Scientist: A tyrosine sits on a helix of our target, a bacterial DUF6953 family protein, with a phenylalanine and an arginine about a turn along and glutamates nearby. The binder is a nanobody, numbered sequentially rather than by an antibody scheme.

The target sequence is: MTTAAVAEWMLAQVRERGMLEQEVAVYAIFRQFGAEFTYTNENGSPAIARPVLNAFKRLSGDEVVWSRADRSWRLREHYDRVGRQQE

The starting nanobody is: QVQLQESGGGTVQPGGSLKLSCSAAPEISSRIDIMGWFRQAPGQEREFVAGILLIFGRKYYADSVKGRFTISRDNAMNAVYLQMNSVKAEDTAVYYCAAGRFRSVRWRASDADYWGQGTQVTVSS

Modelled complex:
């Protein structure tokens, strides 16, 4: 299992469902790919490992944005601001 | 075939307490990520009450029950419990255990893959 494989899975979820919630993603990554692709953050919650997030960012490019309000990745819309982070 | 088995329903006075239990059959344990409860009052749609993620133990509650109900699990048995405290007349319903994959933080009835038979909770005035 590689970070590239996990990143490809993440992009497929966003494309298929239109969005991917971070909490759902970390659970699925842990279950399907293993604990090495996750870590425990400062508040005790599971999080996606940074190498996976970096690979996902490179793979998805401008196609995918991060919504702070929804804590999720979704497909870019024409009205979105330049850059990955929205709202 | 019984894949989720509920117990603990009954009649309780307003302000009282009741504890519901649900166990998952061993054959579905590898197919579920989340267990919890939905409820249905007569003439109403089935609504989410509480859920717990089996790996991380994260708990989710409907706003109407926060602070009054507590969901918990038995790590050894694929069982979950709903402690109902400070019950109100509007808590009267058939309570259904549900289980399935974790597909959304807002767990809906359409997201559940397995259902129990239901257990009646009646809050007598």
């Amino acid at each position: 299992m590689t970070t590239a494989a996990v990143a490809e899975w993440m992009l497929a979820q966003v494309r298929e469902r239109g969005m991917l919630e971070q909490e759902v993603a970390v659970y699925a990554i842990f279950r399907q790919f293993g604990a090495e692709f996750t870590y425990t953050n400062e508040n005790g919650s599971p999080a996606i490992a940074r190498p996976v997030l970096n690979a996902f960012k490179r793979l998805s490019g401008d196609e995918v944005v991060w919504s702070r309000a929804d804590r999720s990745w979704r497909l870019r819309e024409h009205y979105d601001r330049v850059g990955r982070q929205q709202e | 075939q019984v894949q989720l088995q509920e117990s603990g329903g009954g009649t309780v006075q307003p302000g009282g307490s009741l504890k519901l239990s649900c166990s998952a059959a061993p054959e579905i344990s590898s197919r579920i990520d989340i267990m919890g409860w939905f409820r249905q009052a007569p003439g109403q749609e089935r609504e989410f009450v509480a859920g717990i993620l089996l790996i991380f133990g994260r708990k989710y509650y409907a706003d109407s029950v926060k602070g009054r109900f507590t969901i918990s699990r038995d790590n050894a048995m694929n069982a979950v419990y709903l402690q109902m405290n400070s019950v109100k007349a509007e808590d009267t319903a058939v309570y259904y255990c549900a289980a399935g994959r974790f597909r959304s933080v807002r767990w809906r009835a359409s997201d559940a893959d397995y259902w129990g038979q239901g257990t009646q909770v009646t809050v007598s005035s």

How do they meet?

Colleague: All the structures and binding effects here are computed, not measured. That tyrosine, Tyr27, is surrounded by the binder's Asp33 from CDR1, Leu53, Ile55 and Phe56 from CDR2, and Phe102 from CDR3. Asp33 also forms a salt bridge with the target's Arg31. The binder's Arg58 and Tyr60 meet the target's Glu23, while its Ser104 and Val105 reach Glu21 on a strand. This is our initial reference.

Scientist: Does Phe56→Tyr + Ser104→Asp in the binder raise binding?

Colleague: It doesn't; predicted binding falls sharply. In the reference, Phe56 lies against the target's Tyr27, Phe30 and Pro46, and Ser104 hydrogen-bonds to Glu21. The new design has no reliable pose. A hydroxyl in a greasy patch could be costly, as could a negative charge beside a glutamate, but the two can't be separated.

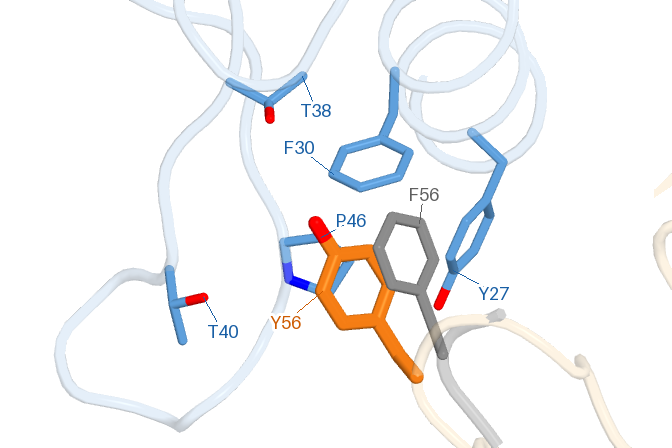
Phe56→Tyr near Tyr27, Phe30 and Pro46, with the old side chain gray, the new one orange and target residues blue. The close-ups each come from a single predicted structure, whose polar contacts are dashed; only those that persist from model to model count as bonds in the text.

Scientist: Leu54→Met: good idea or bad idea for binding?

Colleague: Good idea, predicted affinity rises, and this becomes the reference. Both side chains only graze the target's Tyr27, so direct contact doesn't explain it. The new model does show a backbone hydrogen bond from neighbouring Ile55 to Tyr27, and Phe56 reaching the target's Val26, so methionine may help CDR2 settle.

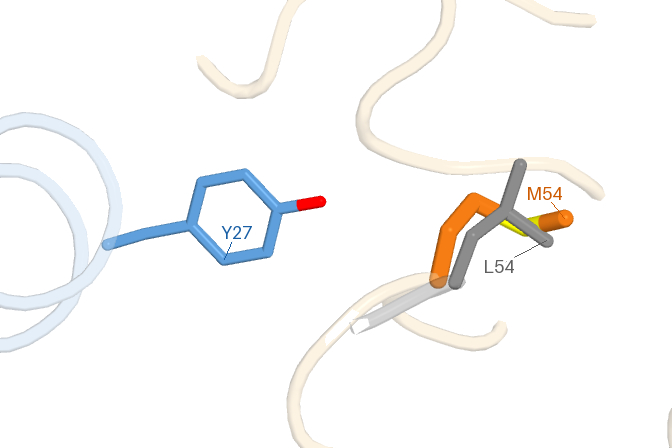
Leu54→Met beside the target's Tyr27.

Scientist: Does the Leu53→Ala + Tyr60→Phe design bind less well than the reference?

Colleague: Yes, far less well by prediction. Leu53 rests against the target's Tyr27, and Tyr60 hydrogen-bonds to Glu23. Alanine removes most of one side chain and phenylalanine removes the other's hydroxyl. Without a dependable pose, I can't say which matters.

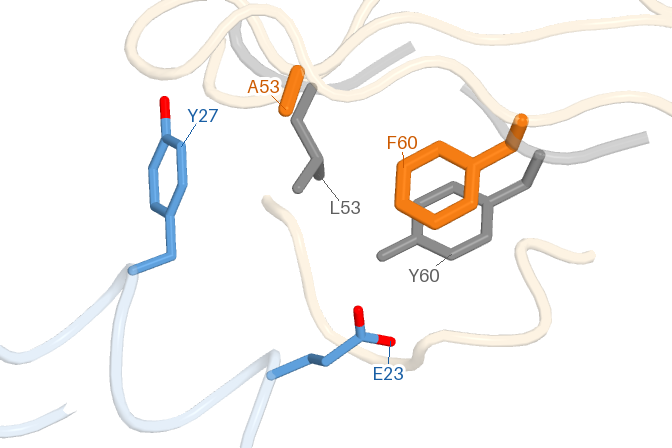
Leu53→Ala + Tyr60→Phe with the target's Glu23 and Tyr27.

Scientist: For Ile55→Pro, which way does binding move?

Colleague: Steeply downward in the prediction. Ile55 covers the target's Tyr27 and Phe30 as well as making that backbone hydrogen bond. Proline has no amide hydrogen and restricts the backbone, so it may disrupt the loop, though the model can't place this design with confidence.

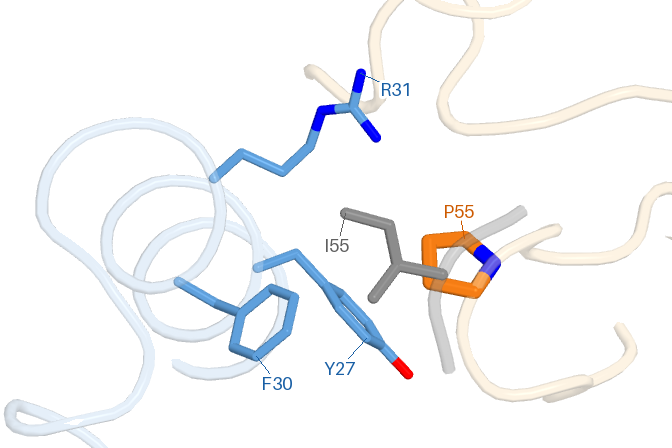
Ile55→Pro near the target's Tyr27, Phe30 and Arg31.

Scientist: With Met54→Ile, is binding tightened or loosened?

Colleague: Loosened, going by the model. Isoleucine brushes the target's Tyr27 just as methionine does, so the contacts offer no explanation. Perhaps this part of CDR2 prefers an unbranched, flexible side chain, since methionine also outdoes leucine.

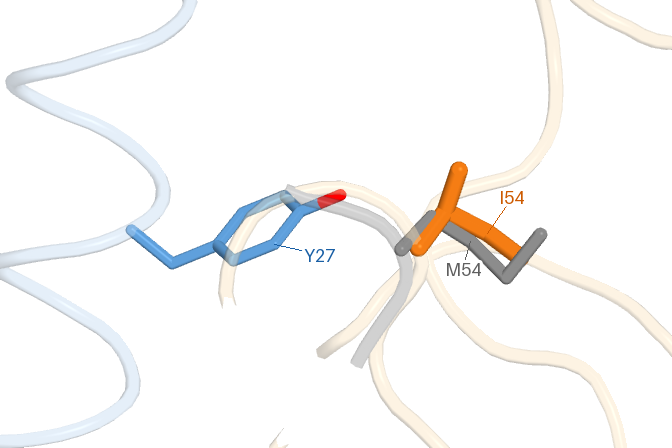
Met54→Ile next to the target's Tyr27.

Scientist: Would you expect Leu53→Ile + Ser104→Gly to destabilise the complex?

Colleague: Yes, it is predicted to be severely destabilised, and no convincing pose emerges. Isoleucine moves the branch point of a side chain that lies against the target's Tyr27. Glycine gives up the serine hydroxyl near Glu21 and may make CDR3 floppier. Either could be responsible.

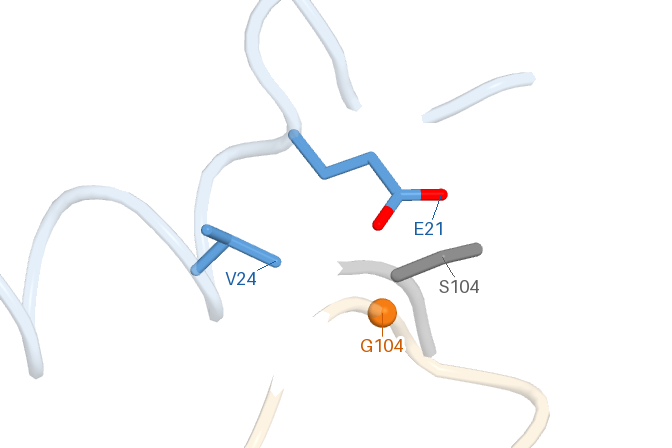
Ser104→Gly near the target's Glu21 and Val24.

Scientist: Does Val105→Lys raise binding?

Colleague: It doesn't; it lowers computed binding. Val105 hydrogen-bonds through its backbone to the target's Glu21 and nestles against both Glu21 and Glu23. Lysine keeps the backbone bond and the Glu23 contact but loses the packing on Glu21, and Ser104 loses its hydrogen bond too. No salt bridge appears, so compact fit seems to count for more here than opposite charge.

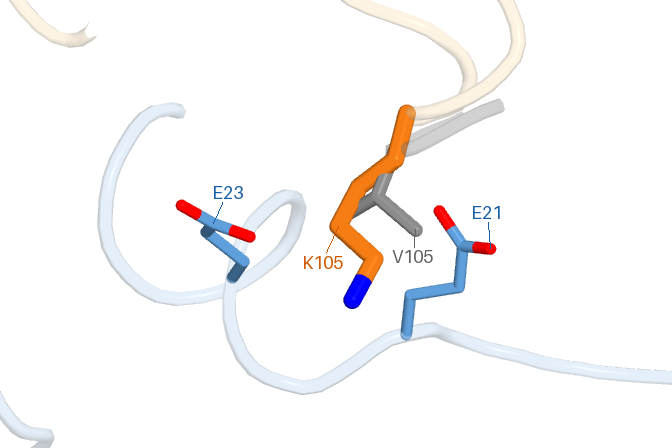
Val105→Lys with the target's Glu21 and Glu23.

Scientist: Is Arg101→Phe a good or bad idea for binding?

Colleague: Bad idea; predicted binding drops a long way. Arg101, in CDR3, lies against the target's Arg31 despite their like charges. Phenylalanine removes that repulsion and still touches Arg31, so the contacts don't account for the loss. The arginine may help support the binder's own loop.

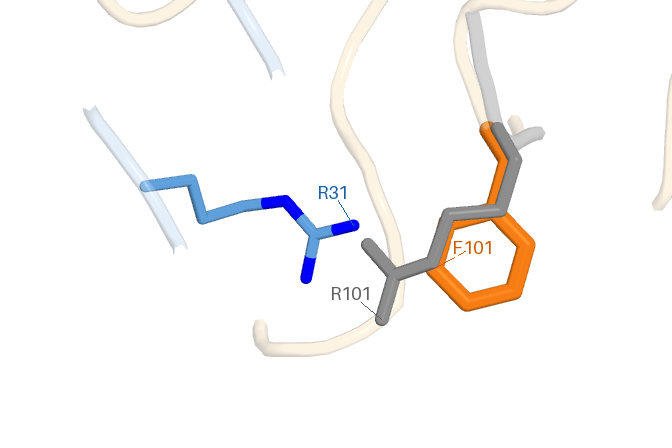
Arg101→Phe beside the target's Arg31.

Scientist: Does the Asp33→Gly design bind less well than the reference?

Colleague: Yes, much less well in the model, with no trustworthy pose. Asp33 has a backbone hydrogen bond to the target's Tyr27, leans on that residue and pairs with Arg31. Glycine offers neither charge nor packing surface, so it probably removes an anchor.

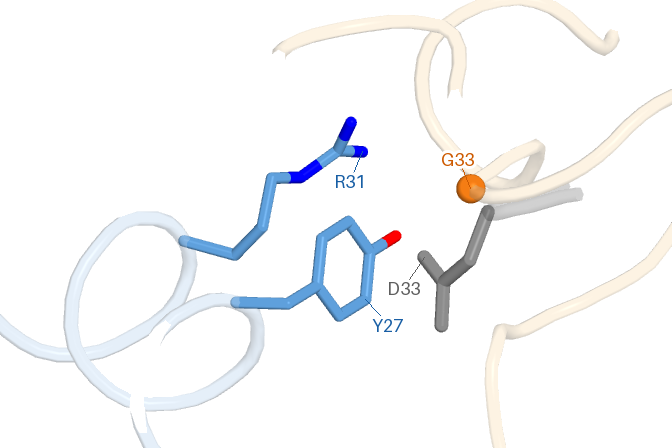
Asp33→Gly near the target's Tyr27 and Arg31.

Scientist: In which direction does Ile55→Trp + Arg103→Asn take binding?

Colleague: Downward, by a wide predicted margin. Tryptophan still meets the target's Tyr27 and Phe30, but the backbone hydrogen bond disappears. Asparagine removes a positive charge near the target's Arg17 and only skims Arg17, Glu21 and Val24. The bulky ring may displace CDR2, though the Arg103 change could also contribute.

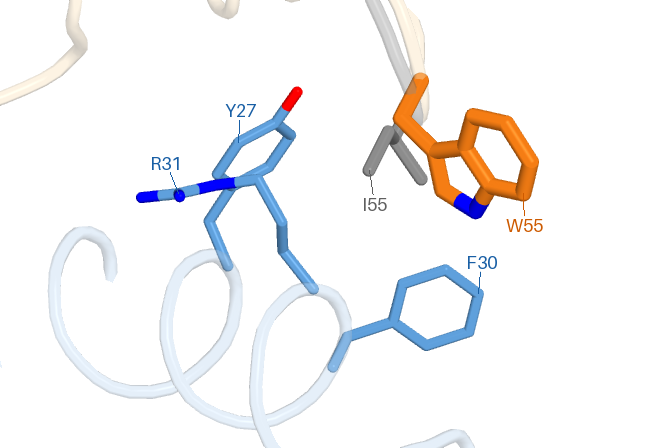
Ile55→Trp with the target's Tyr27, Phe30 and Arg31.

Scientist: Does Arg101→Thr + Val105→Phe tighten or loosen binding?

Colleague: It loosens it greatly, by the look of the prediction, and the pose is uncertain. Threonine is much shorter than the arginine that reaches the target's Arg31. Phenylalanine may crowd the spot valine occupies by Glu21 and Glu23. Neither change is isolated here.

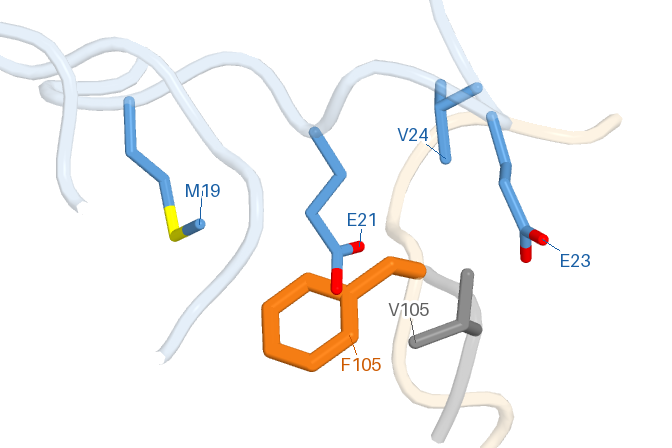
Val105→Phe, laid onto the reference pose, with the target's Met19, Glu21, Glu23 and Val24.

Scientist: Would you expect Arg101→Tyr to destabilise the complex?

Colleague: Yes, the model suggests so, though less severely than phenylalanine does. Tyrosine hardly reaches the target's Arg31, where arginine sits closely. Phenylalanine keeps that contact and fares worse, so packing alone isn't the explanation. The position may prefer some polarity.

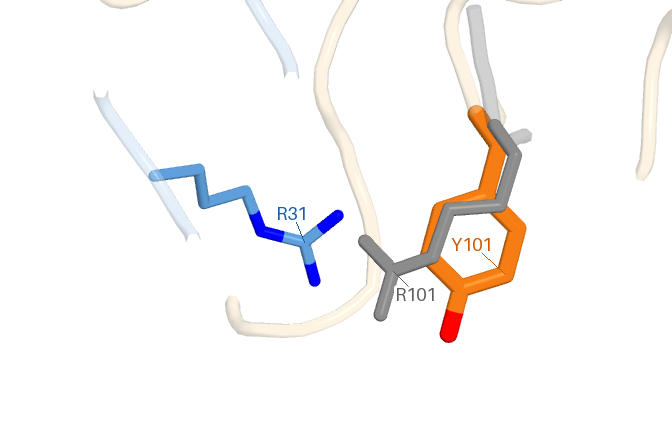
Arg101→Tyr next to the target's Arg31.

Scientist: Does Ile55→Val + Val105→Leu raise binding?

Colleague: It doesn't; predicted binding is far lower. Valine at 55 still touches the target's Tyr27 and Phe30 but lacks the backbone hydrogen bond. Leucine at 105 keeps its predecessor's contacts with Glu21 and Glu23, while Ser104 loses its bond to Glu21. Even conservative changes seem able to shift these loops.

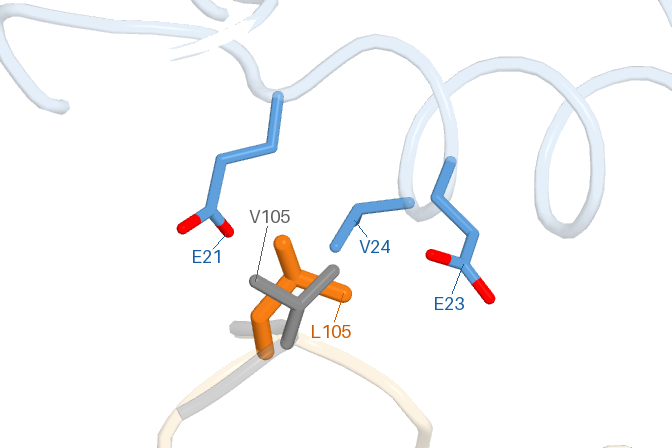
Val105→Leu near the target's Glu21, Glu23 and Val24.

Scientist: And Asp33→Ser, good idea or bad?

Colleague: Bad idea; computed binding falls heavily and no pose is dependable. Serine is small and polar, but it can't replace aspartate's salt bridge to the target's Arg31. Taken with glycine, that suggests the carboxylate itself matters.

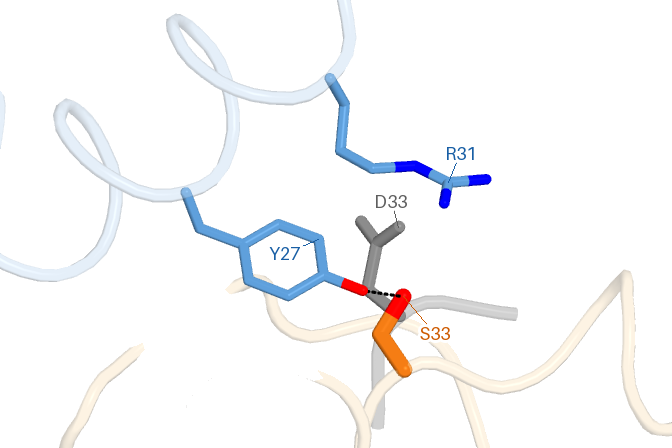
Asp33→Ser beside the target's Tyr27 and Arg31.

Scientist: Does the Phe56→Ile design bind less well than the reference?

Colleague: Yes, it is predicted to bind far less well. Phe56 spans the target's Val26, Tyr27, Phe30 and Pro46. Isoleucine holds only Tyr27, and the binder's Ile55 loses touch with Phe30 as well. Being hydrophobic apparently isn't enough; this patch seems to need the ring's breadth.

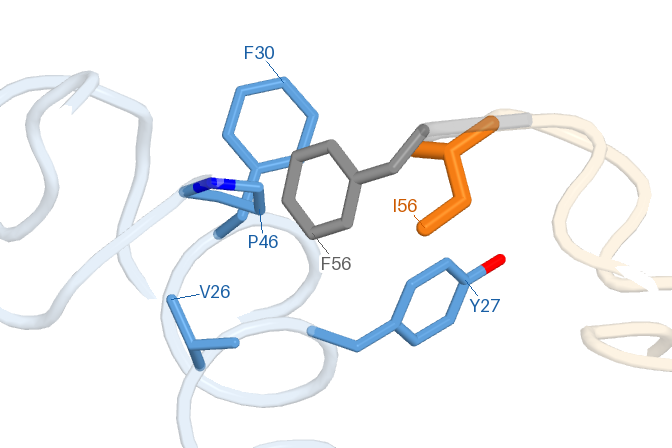
Phe56→Ile with the target's Val26, Tyr27, Phe30 and Pro46.

Scientist: Which way does binding go with Asp33→Phe + Ile55→Trp?

Colleague: Strongly downward, as modelled, with no credible pose. The salt bridge to the target's Arg31 can't form, and two large rings must fit where aspartate and isoleucine meet Tyr27. Lost charge and crowding are both plausible, but I can't apportion them.

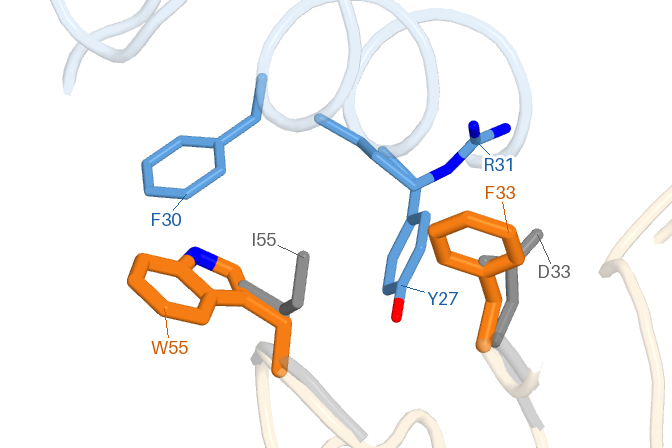
Asp33→Phe + Ile55→Trp, laid onto the reference pose, with the target's Tyr27, Phe30 and Arg31.

Scientist: With Ile55→Leu + Phe56→Ile, is binding tightened or loosened?

Colleague: Loosened in the prediction, though less than with Phe56→Ile alone. Ile56 again reaches only the target's Tyr27, and the binder's Phe102 loses contact with Glu23. Leu55, however, keeps the backbone hydrogen bond, covers Tyr27 and Phe30 and extends to Arg31, which may partly make up for the missing ring.

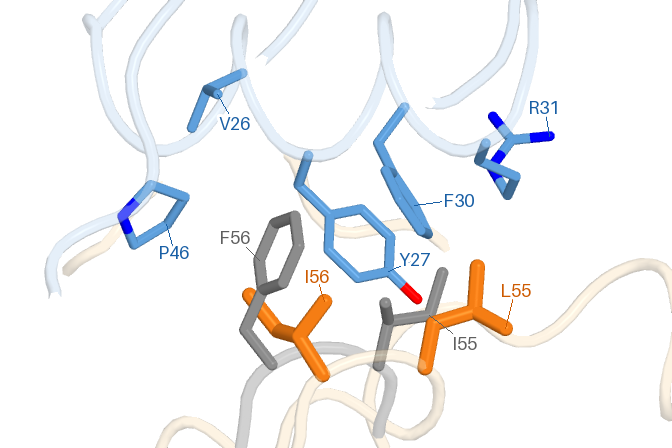
Ile55→Leu + Phe56→Ile near the target's Val26, Tyr27, Phe30, Arg31 and Pro46.

Scientist: Would you expect Ile55→Val by itself to destabilise the complex?

Colleague: Yes, the computed complex is less stable. Valine stays against the target's Tyr27 and Phe30, but the backbone hydrogen bond goes, perhaps because the shorter side chain seats the loop differently. The loss is larger when Val105→Leu accompanies it, which suggests that leucine carries its own cost.

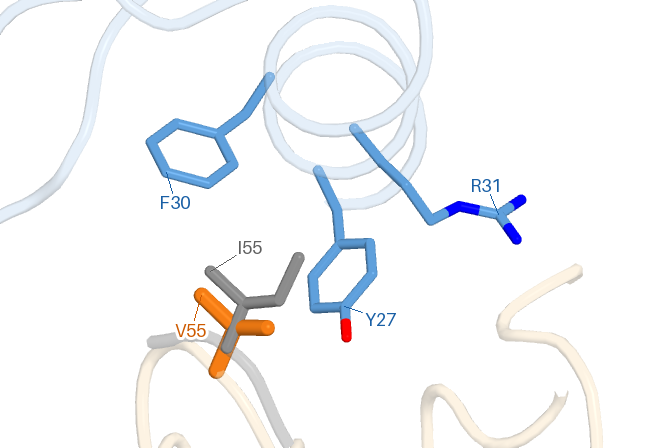
Ile55→Val beside the target's Tyr27, Phe30 and Arg31.

Scientist: Does Tyr60→Asp + Ser104→Arg raise binding?

Colleague: It does, by a large predicted margin, and this becomes the reference. The contacts don't explain why. The hydrogen bonds from Tyr60 to the target's Glu23 and from Ser104 to Glu21 both go, and Val105 no longer rests on Glu23. Asp60 has no steady target contact, and Arg104 only grazes Glu21 and Val24. A positive charge near the glutamates might help at a distance, but neither change can be credited alone.

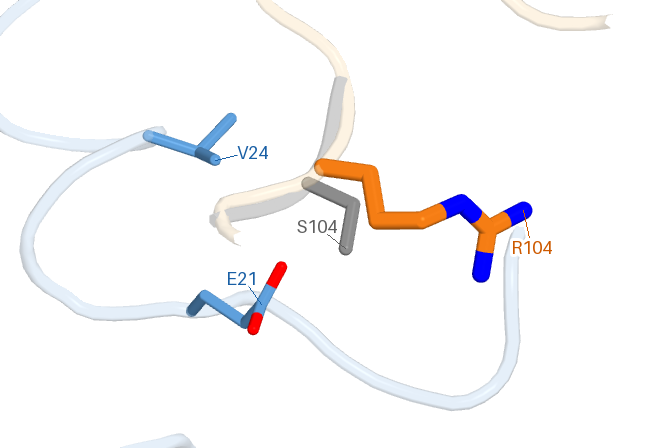
Ser104→Arg near the target's Glu21 and Val24.

Scientist: Which design comes out best overall?

Colleague: That one, carrying Leu54→Met + Tyr60→Asp + Ser104→Arg. It is predicted to bind far better than the start, with a confidently modelled interface.

Its sequence is: QVQLQESGGGTVQPGGSLKLSCSAAPEISSRIDIMGWFRQAPGQEREFVAGILMIFGRKDYADSVKGRFTISRDNAMNAVYLQMNSVKAEDTAVYYCAAGRFRRVRWRASDADYWGQGTQVTVSS

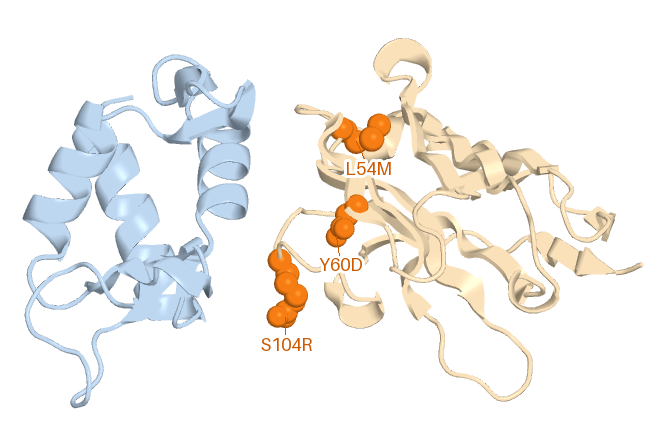
The whole final complex, target pale blue and binder pale orange, with side chains that differ from the start as orange spheres.

Scientist: So what does this target want from a binder?

Colleague: The predictions favor a close hydrophobic fit around the target's Tyr27, flanked by charge pairs. On the binder, that means aspartate at 33 to pair with Arg31, a medium aliphatic side chain at 55 that preserves the backbone bond to Tyr27, and phenylalanine at 56 to reach Phe30 and Pro46. Leu53 and Phe102 complete the packing and Arg58 pairs with Glu23, though none of those three is changed in isolation.

They also favor methionine at 54, arginine at 101 despite the like charge opposite, and a compact valine at 105 with its backbone bonded to Glu21. Asp60 and Arg104 are favored as a pair, so the original hydrogen bonds at those positions appear dispensable. The things to avoid are losing the charge at 33, putting proline, valine or probably tryptophan at 55, giving up the ring at 56, placing aromatics at 101 and lengthening the side chain at 105.